# Tuning a minibinder against a halobacterial DUF2267 protein

The surface this binder covers on its target, a DUF2267 domain-containing protein from Halobacteria, combines a hydrophobic helical patch, nearby charged side chains and a loop at the C-terminal end. The binder has 78 residues and meets this surface mainly through its first helix. All structures and binding outcomes here come from computation, not measurement.

Target sequence: MERESILDGIQRRATFDSRWEAERAVLATLRTLGEYVSEKQVDKLATRLPPQFGDALTERSGRSPRSYSVDGFVVRVAQREGHDVSTTEALVHVRATLATLADLDLQVELAEVRKQLPEEFETLFGTQGLRAE

Starting binder: NKLSSRILKIELLLVEVILNSNEIKFHIREFKKILREKGGASKEELEAFISHVKENAEGIIESAEQIIEVLDLIEADS

Backbone model:
């Protein structure tokens, strides 16, 4: 798939001052996500992504994340984006990135990634799981 | 703790409202461009616009309803 399609999709779902900021958001999300997922699933997803984004996803593969909570994940994304991105803004960017990838025919790969994440992460892949009590 | 996770759920639901709202804004902008440039829209263009915006609006409604449900749980435990 094309880098420009991913950036267009995220920019439809979130507000950015520039396309550079949208790219940083995607990279930060993928780098952080790669810490939570097995090398096998990371490699499968990365082969479907443009090289720059696939490289970001694989960069932290095989490492332990700093936190297993959604809050910790989002804090890490905000830190990687830099430029005073807030945790709420980073959460928007994470959701926009994952929704964009799902719409670009990666639903199967994202479903396998979702299975490897702690249960509270289900909400990052859609609102349907938020009704579970 | 339960309260912290419930506040996080509300924040995630707010994020879904934001995403759907931005998509509606995009669809409105694109449809206005069609009307301006072509003097009207085809049946297919109108149907696509209606369908997309309805999906986004339904997502907003569902998220808002879930926020109320989470708040009801917080109230019940208070």
């Amino acid at each position: 798939m094309e880098r420009e399609s991913i950036l267009d999709g995220i920019q439809r779902r979130a507000t950015f001052d520039s396309r550079w900021e949208a790219e940083r958001a995607v990279l930060a999300t993928l780098r952080t996500l790669g810490e939570y997922v097995s090398e096998k699933q990371v490699d499968k997803l990365a082969t479907r992504l443009p090289p720059q984004f696939g490289d970001a996803l694989t960069e932290r593969s095989g490492r332990s994340p700093r936190s297993y909570s959604v809050d910790g994940f989002v804090v890490r994304v905000a830190q990687r984006e830099g430029h005073d991105v807030s945790t709420t803004e980073a959460l928007v960017h994470v959701r926009a990135t994952l929704a964009t990838l799902a719409d670009l025919d990666l639903q199967v790969e994202l479903a396998e990634v979702r299975k490897q994440l702690p249960e509270e992460f289900e909400t990052l892949f859609g609102t349907q799981g938020l009704r579970a009590e | 703790n339960k309260l912290s996770s419930r506040i996080l759920k509300i924040e995630l639901l707010l994020v879904e409202v934001i995403l759907n709202s931005n998509e509606i804004k995009f669809h409105i902008r694109e449809f206005k461009k069609i009307l301006r440039e072509k003097g009207g829209a085809s049946k297919e263009e109108l149907e696509a616009f209606i369908s997309h915006v309805k999906e986004n609006a339904e997502g907003i409604i569902e998220s808002a309803e879930q926020i109320i449900e989470v708040l009801d749980l917080i109230e019940a435990d208070s």

Each step mutates the best binder so far, called the parent sequence, and is judged against it. Residues belong to the binder unless marked as the target's.

## Step 1

What do L19S and F31Y do together?

Prediction: Computed binding goes down sharply, and no reliable pose emerges. In helix 1, L19 lies against target V92 and R95, while F31 has no lasting contact. Serine's smaller nonpolar surface may matter in this parent, but neither mutation is tested alone.

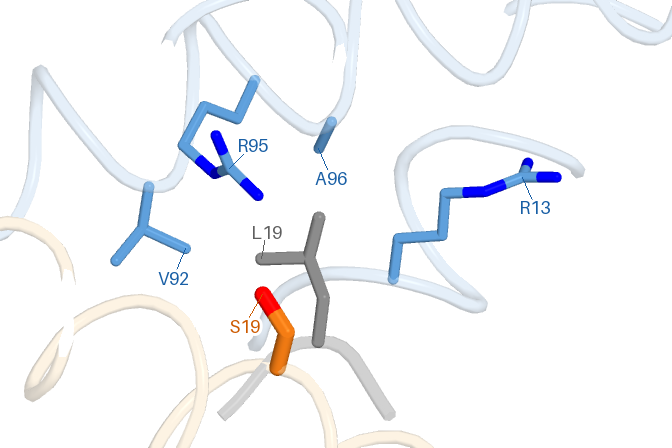
L19S near target V92 and R95, with the old side chain gray, the new one orange and target residues blue. The close-ups each come from a single predicted structure, whose polar contacts are dashed; the discussion ignores those that don't recur across predictions.

## Step 2

How does the binder fare with E11K, I18G, E23K and L73H?

Prediction: It is predicted to bind far worse, and its placement is uncertain. E23K turns a salt bridge with target R13 into likely repulsion, and I18G removes the side chain touching target V92. These plausibly outweigh any relief from removing E11's negative charge near target D71.

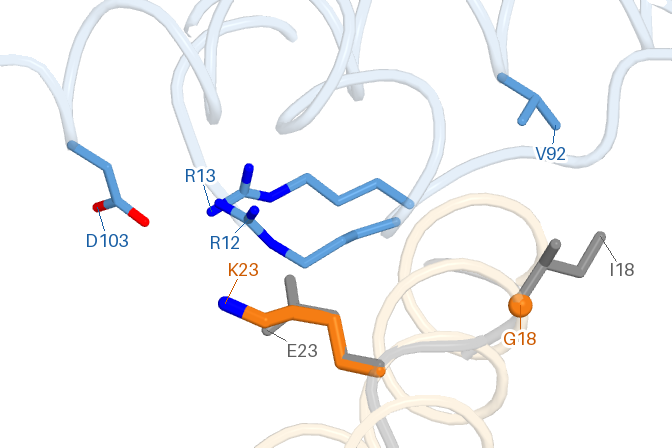
E23K and I18G laid onto the parent's pose, near target R13 and V92.

## Step 3

What follows from Q66A, in helix 2?

Prediction: Computed binding stays about level, so the parent sequence stands. Q66 hydrogen-bonds to the backbone of target T127 and touches target L130; alanine rests against target R131 instead. That hydrogen bond seems dispensable.

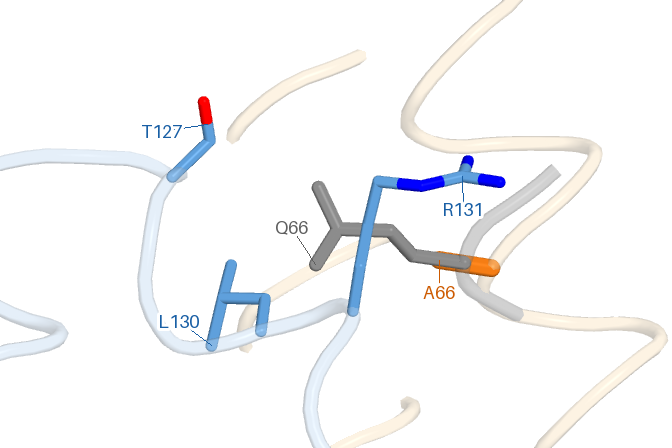
Q66A beside target T127, L130 and R131.

## Step 4

What is the effect of E11P, L12F, E16R and E23K?

Prediction: The variant is far inferior by the score and has no dependable pose. The salt bridges from E16 to target R95 and from E23 to target R13 give way to like-charge pairings. Proline may also distort helix 1, and phenylalanine may crowd target L91.

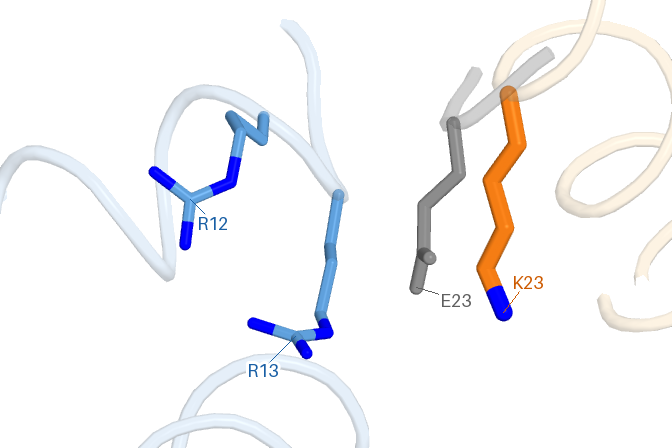
E23K laid onto the parent's pose, beside target R12 and R13.

## Step 5

How does N22I alone compare?

Prediction: It is predicted to bind much worse, with no clear docking position. In helix 1, N22 hydrogen-bonds to the backbone of target R13. Isoleucine cannot do this, and its branched, nonpolar shape probably suits this polar spot poorly.

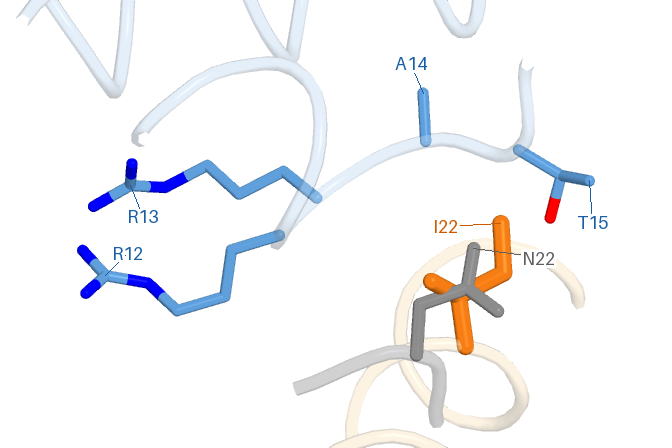
N22I near target R12, R13 and A14.

## Step 6

What happens with L14K, L19E, E62K and Q66K?

Prediction: Computed binding goes down steeply, and the pose is unresolved. L19E puts a charge against hydrophobic target V92, while the helix 2 lysines add positive charge near the loop bearing target R131. Either could contribute.

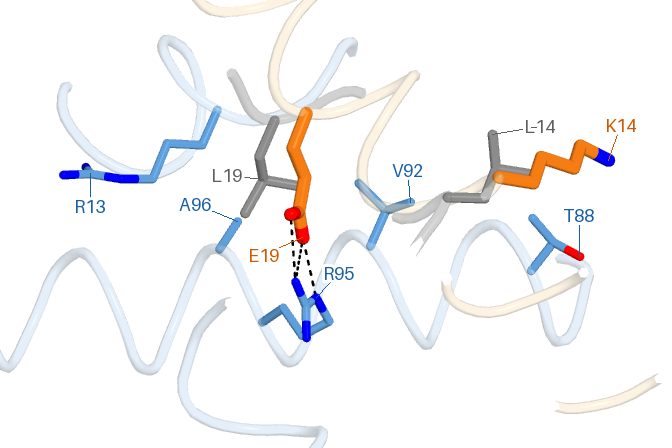
L19E and L14K near target T88, V92 and R95.

## Step 7

Where do K9R, L19I, E62Q and E69D lead?

Prediction: The variant is superior by the score and becomes the parent sequence. I19 keeps L19's contact with target R95 and trades target V92 for R13. R9 only grazes target L130, Q62 has no lasting contact, and D69 loses E69's salt bridge with target R131. These contacts do not explain the gain.

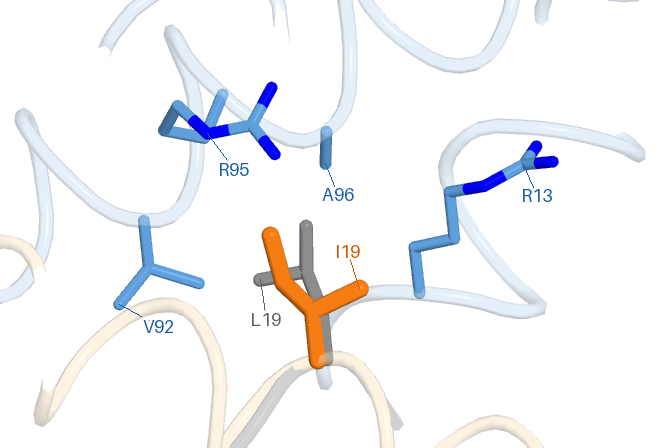
L19I among target R13, V92 and R95.

## Step 8

What do L8A, V15I, E16D and L73A do?

Prediction: Computed binding goes down a long way, leaving no trustworthy pose. Alanine shortens the side chain touching target V70, and aspartate may not reach target R95 as E16 does. Isoleucine adds bulk where V15 already meets target L91, V92 and R95, possibly crowding them.

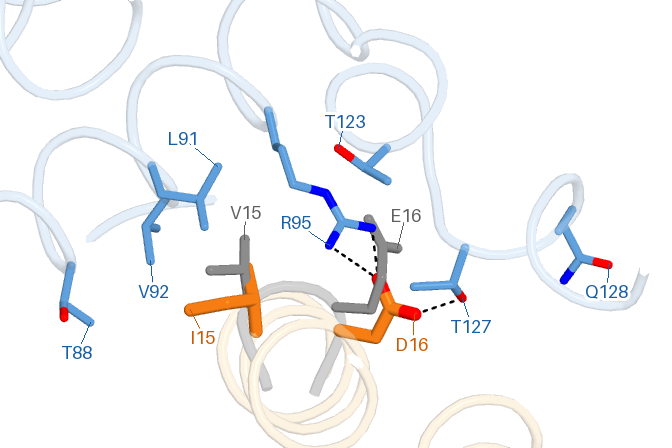
V15I and E16D near target L91, V92 and R95.

## Step 9

What does Q66A do in the current parent?

Prediction: The two are about equal by the score, and Q66 stays. Glutamine only skims target Q128 and G129, and alanine skims target L130. New contacts elsewhere, including L13 with target L130, bring no net benefit.

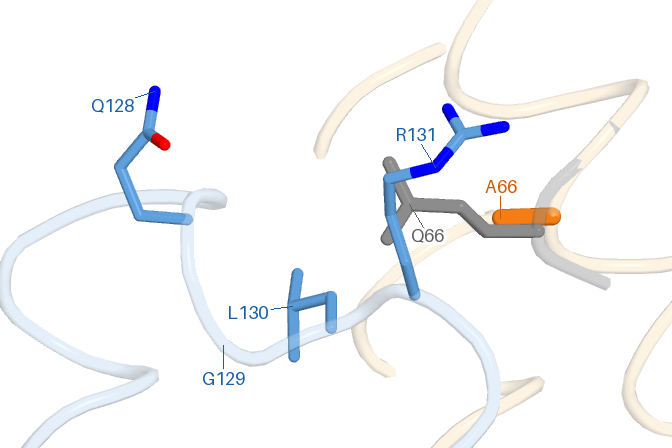
Q66A beside target Q128, G129 and L130.

## Step 10

How does V15G change things?

Prediction: It is predicted to bind better and is carried forward. V15 presses on target L91, V92 and R95, whereas glycine only brushes target T88, L91 and V92. The binder shifts, and L8 leaves target V70 for D71, V75 and T87. Glycine usually destabilizes helices, but here the missing side chain probably lets helix 1 settle more favorably.

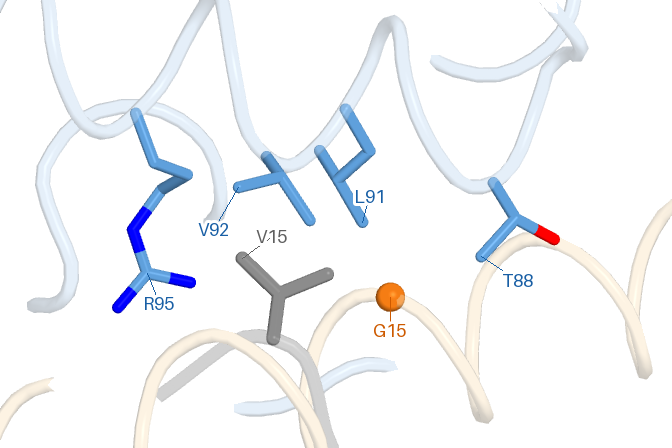
V15G facing target T88, L91, V92 and R95.

## Step 11

What comes of L8F, L12K, E16D and I18K?

Prediction: The result is much inferior by the score, with no settled pose. L12 nestles among target D71, V74, T87 and L91, and I18 touches target V92. Lysines at these sites likely bring charge against nonpolar surface, and F8 may be too bulky.

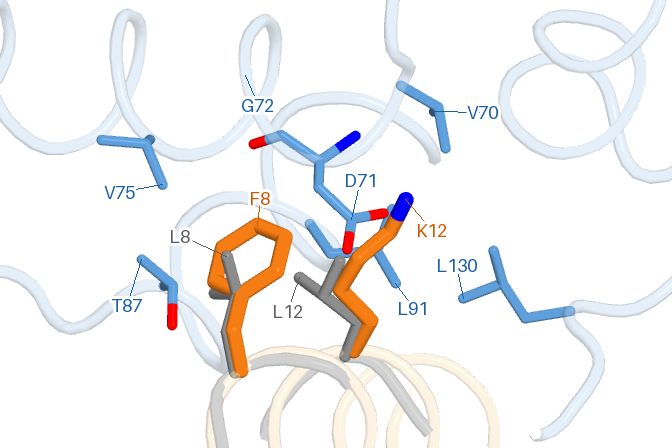
L12K and L8F laid onto the parent's pose, near target D71, V75, T87 and L91.

## Step 12

How do R9M, E16R, N22D and Q66R fare?

Prediction: Computed binding goes down heavily, and no convincing complex forms. R9 now makes a salt bridge with target D71 and a hydrogen bond to the backbone of target R131; methionine's side chain can supply neither. The new arginines may also repel target R95 and R131.

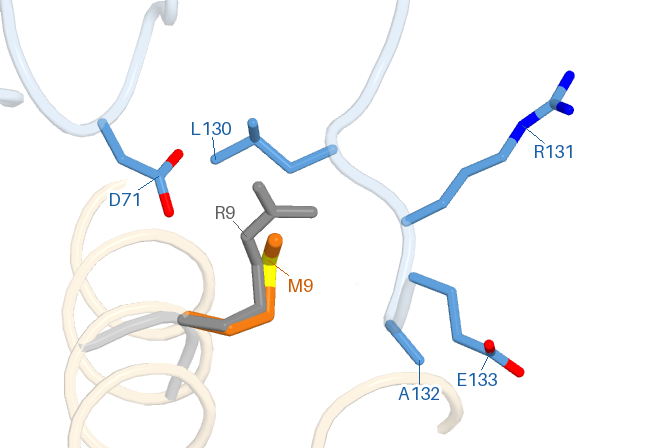
R9M laid onto the parent's pose, near target D71, R131 and A132.

## Step 13

What do L13T and E16K do as a pair?

Prediction: The pair is predicted to bind worse. T13 loses leucine's contact with target L130. K16 still touches that residue but lacks E16's hydrogen bond to its backbone. The binder shifts and R9 releases the target's loop, suggesting that a looser hold there is the cost.

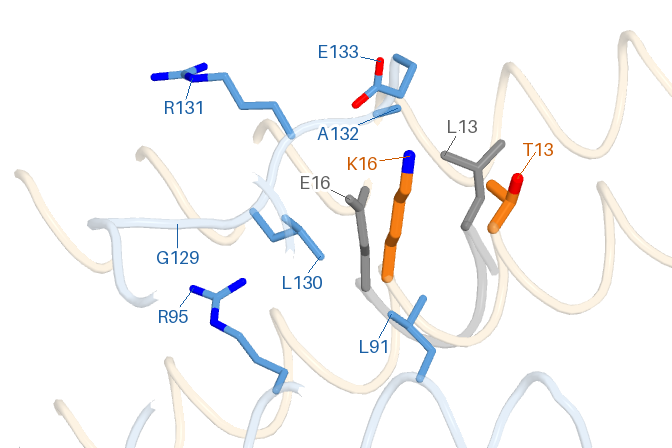
E16K and L13T near target R95, G129 and L130.

## Step 14

What happens with R9T and L12N?

Prediction: The variant is far inferior by the score and cannot be placed reliably. Threonine is too short and uncharged to replace R9's salt bridge with target D71. Asparagine puts a polar amide against target V74 and L91. Both are plausible causes.

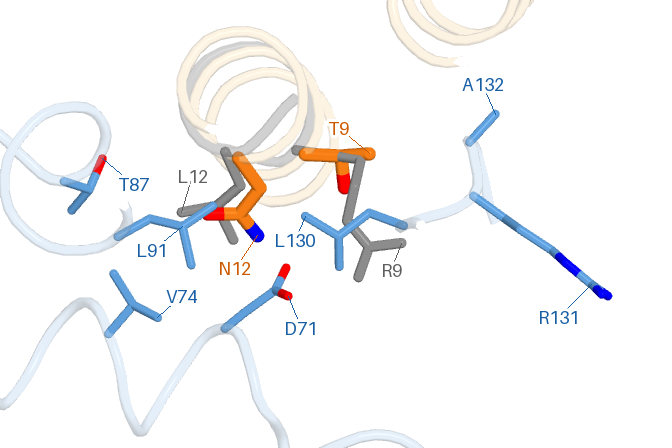
L12N and R9T laid onto the parent's pose, near target D71, V74 and L91.

## Step 15

What is the effect of I19S with G59Q?

Prediction: Computed binding goes up greatly, and both mutations join the parent sequence. S19 keeps contact with target R95 but gives up target L91 and V92. In helix 2, Q59 hydrogen-bonds to the backbone of target G126, where glycine had no lasting contact. R9 and L12 gain target L130, although N22 loses its hydrogen bond.

The credit cannot be divided. Serine 19 also appears in step 1, so its effect may depend on the accompanying mutations or the shifted pose.

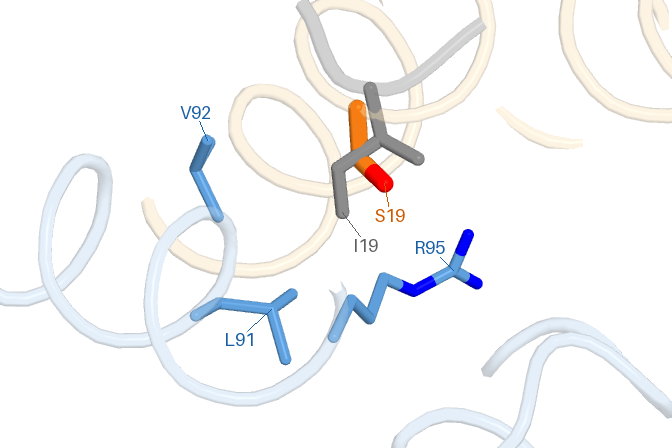
I19S beside target L91, V92 and R95.

## Step 16

How does R9K compare?

Prediction: It is inferior by the score, so R9 stays. Arginine links target D71, L130 and the backbone of R131, while lysine holds no lasting contact. E16 also loses its salt bridge with target R95. Charge alone seems insufficient; arginine's reach and multiple hydrogen-bond donors probably matter.

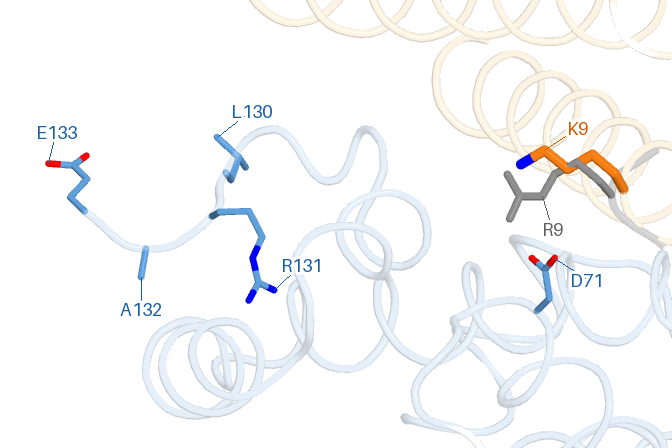
R9K near target D71, L130 and R131.

## Step 17

What follows from E16L?

Prediction: It is predicted to bind about as well, and the parent is kept. Leucine gives up the salt bridge with target R95 and hydrogen bonds to target T123 and L130, but lies against target L91, R95, G129 and L130. S19 and E23 form polar bonds to target R95, which, with the nonpolar packing, may compensate.

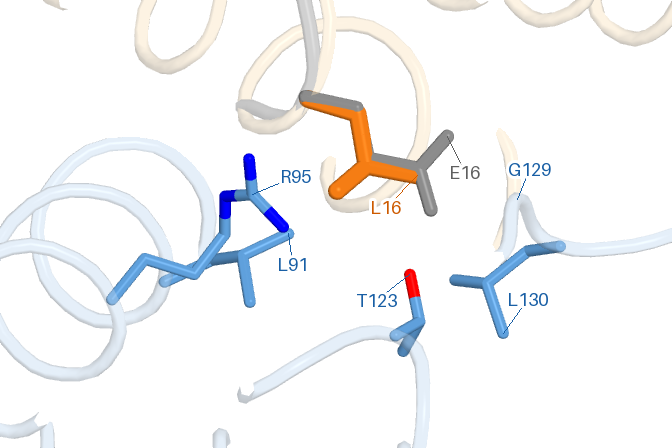
E16L among target L91, R95, T123 and L130.

## Step 18

What do E11K, L12I, G15R and E16I do?

Prediction: The variant is predicted to bind far worse, with no credible pose. Arginine likely overfills the space at G15, facing target T88, L91 and V92. The other mutations replace E11, which hydrogen-bonds to target T87, reshape the tightly packed L12 and remove E16's polar bonds.

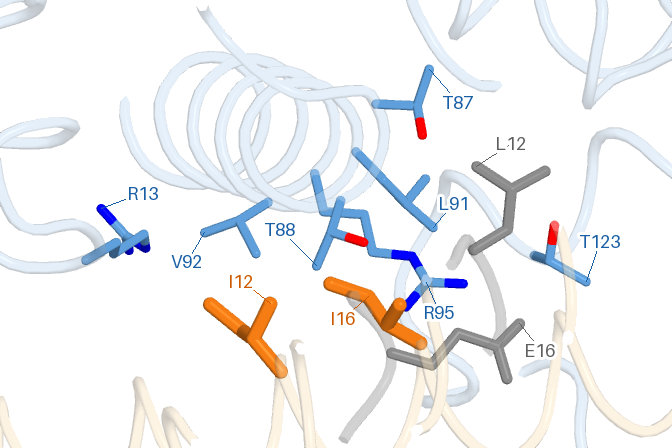
E16I and L12I near target T87, L91 and R95.

## What the predictions favor

The best design comes from step 15 and carries K9R, V15G, L19S, G59Q, E62Q and E69D. It is far superior to the start by the score, and its interface is modelled with confidence.

Final binder: NKLSSRILRIELLLGEVISNSNEIKFHIREFKKILREKGGASKEELEAFISHVKENAEQIIQSAEQIIDVLDLIEADS

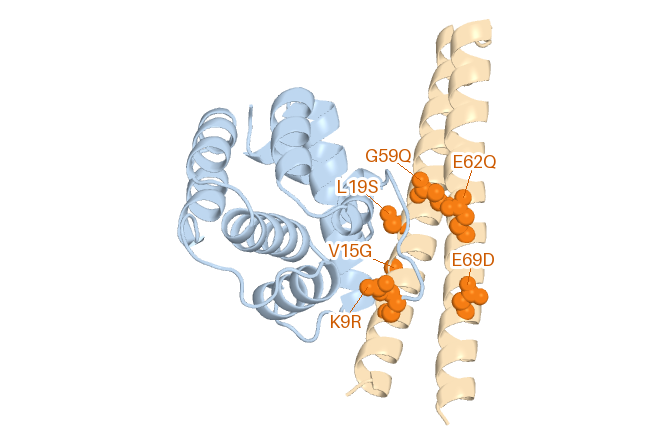
The final complex, with the target pale blue, the binder pale orange and side chains that differ from the start as orange spheres.

The predictions favor a first helix with leucines at 8, 12 and 13 against target V75, L91 and L130, and I18 against target V92. Glycine is preferred to valine at 15, and arginine to lysine at 9, where it joins target D71 to the loop. Position 16 accepts glutamate or leucine, and E23 pairs with target R13. Serine 19 and glutamine 59 are favored as a pair, while 66 tolerates alanine in earlier parents.

Isoleucine at 22 is disfavored in the starting design. It also seems best to avoid bulk at 15, polar residues at 12 and positive charge at 16 or 23, although those warnings rest on combined mutations.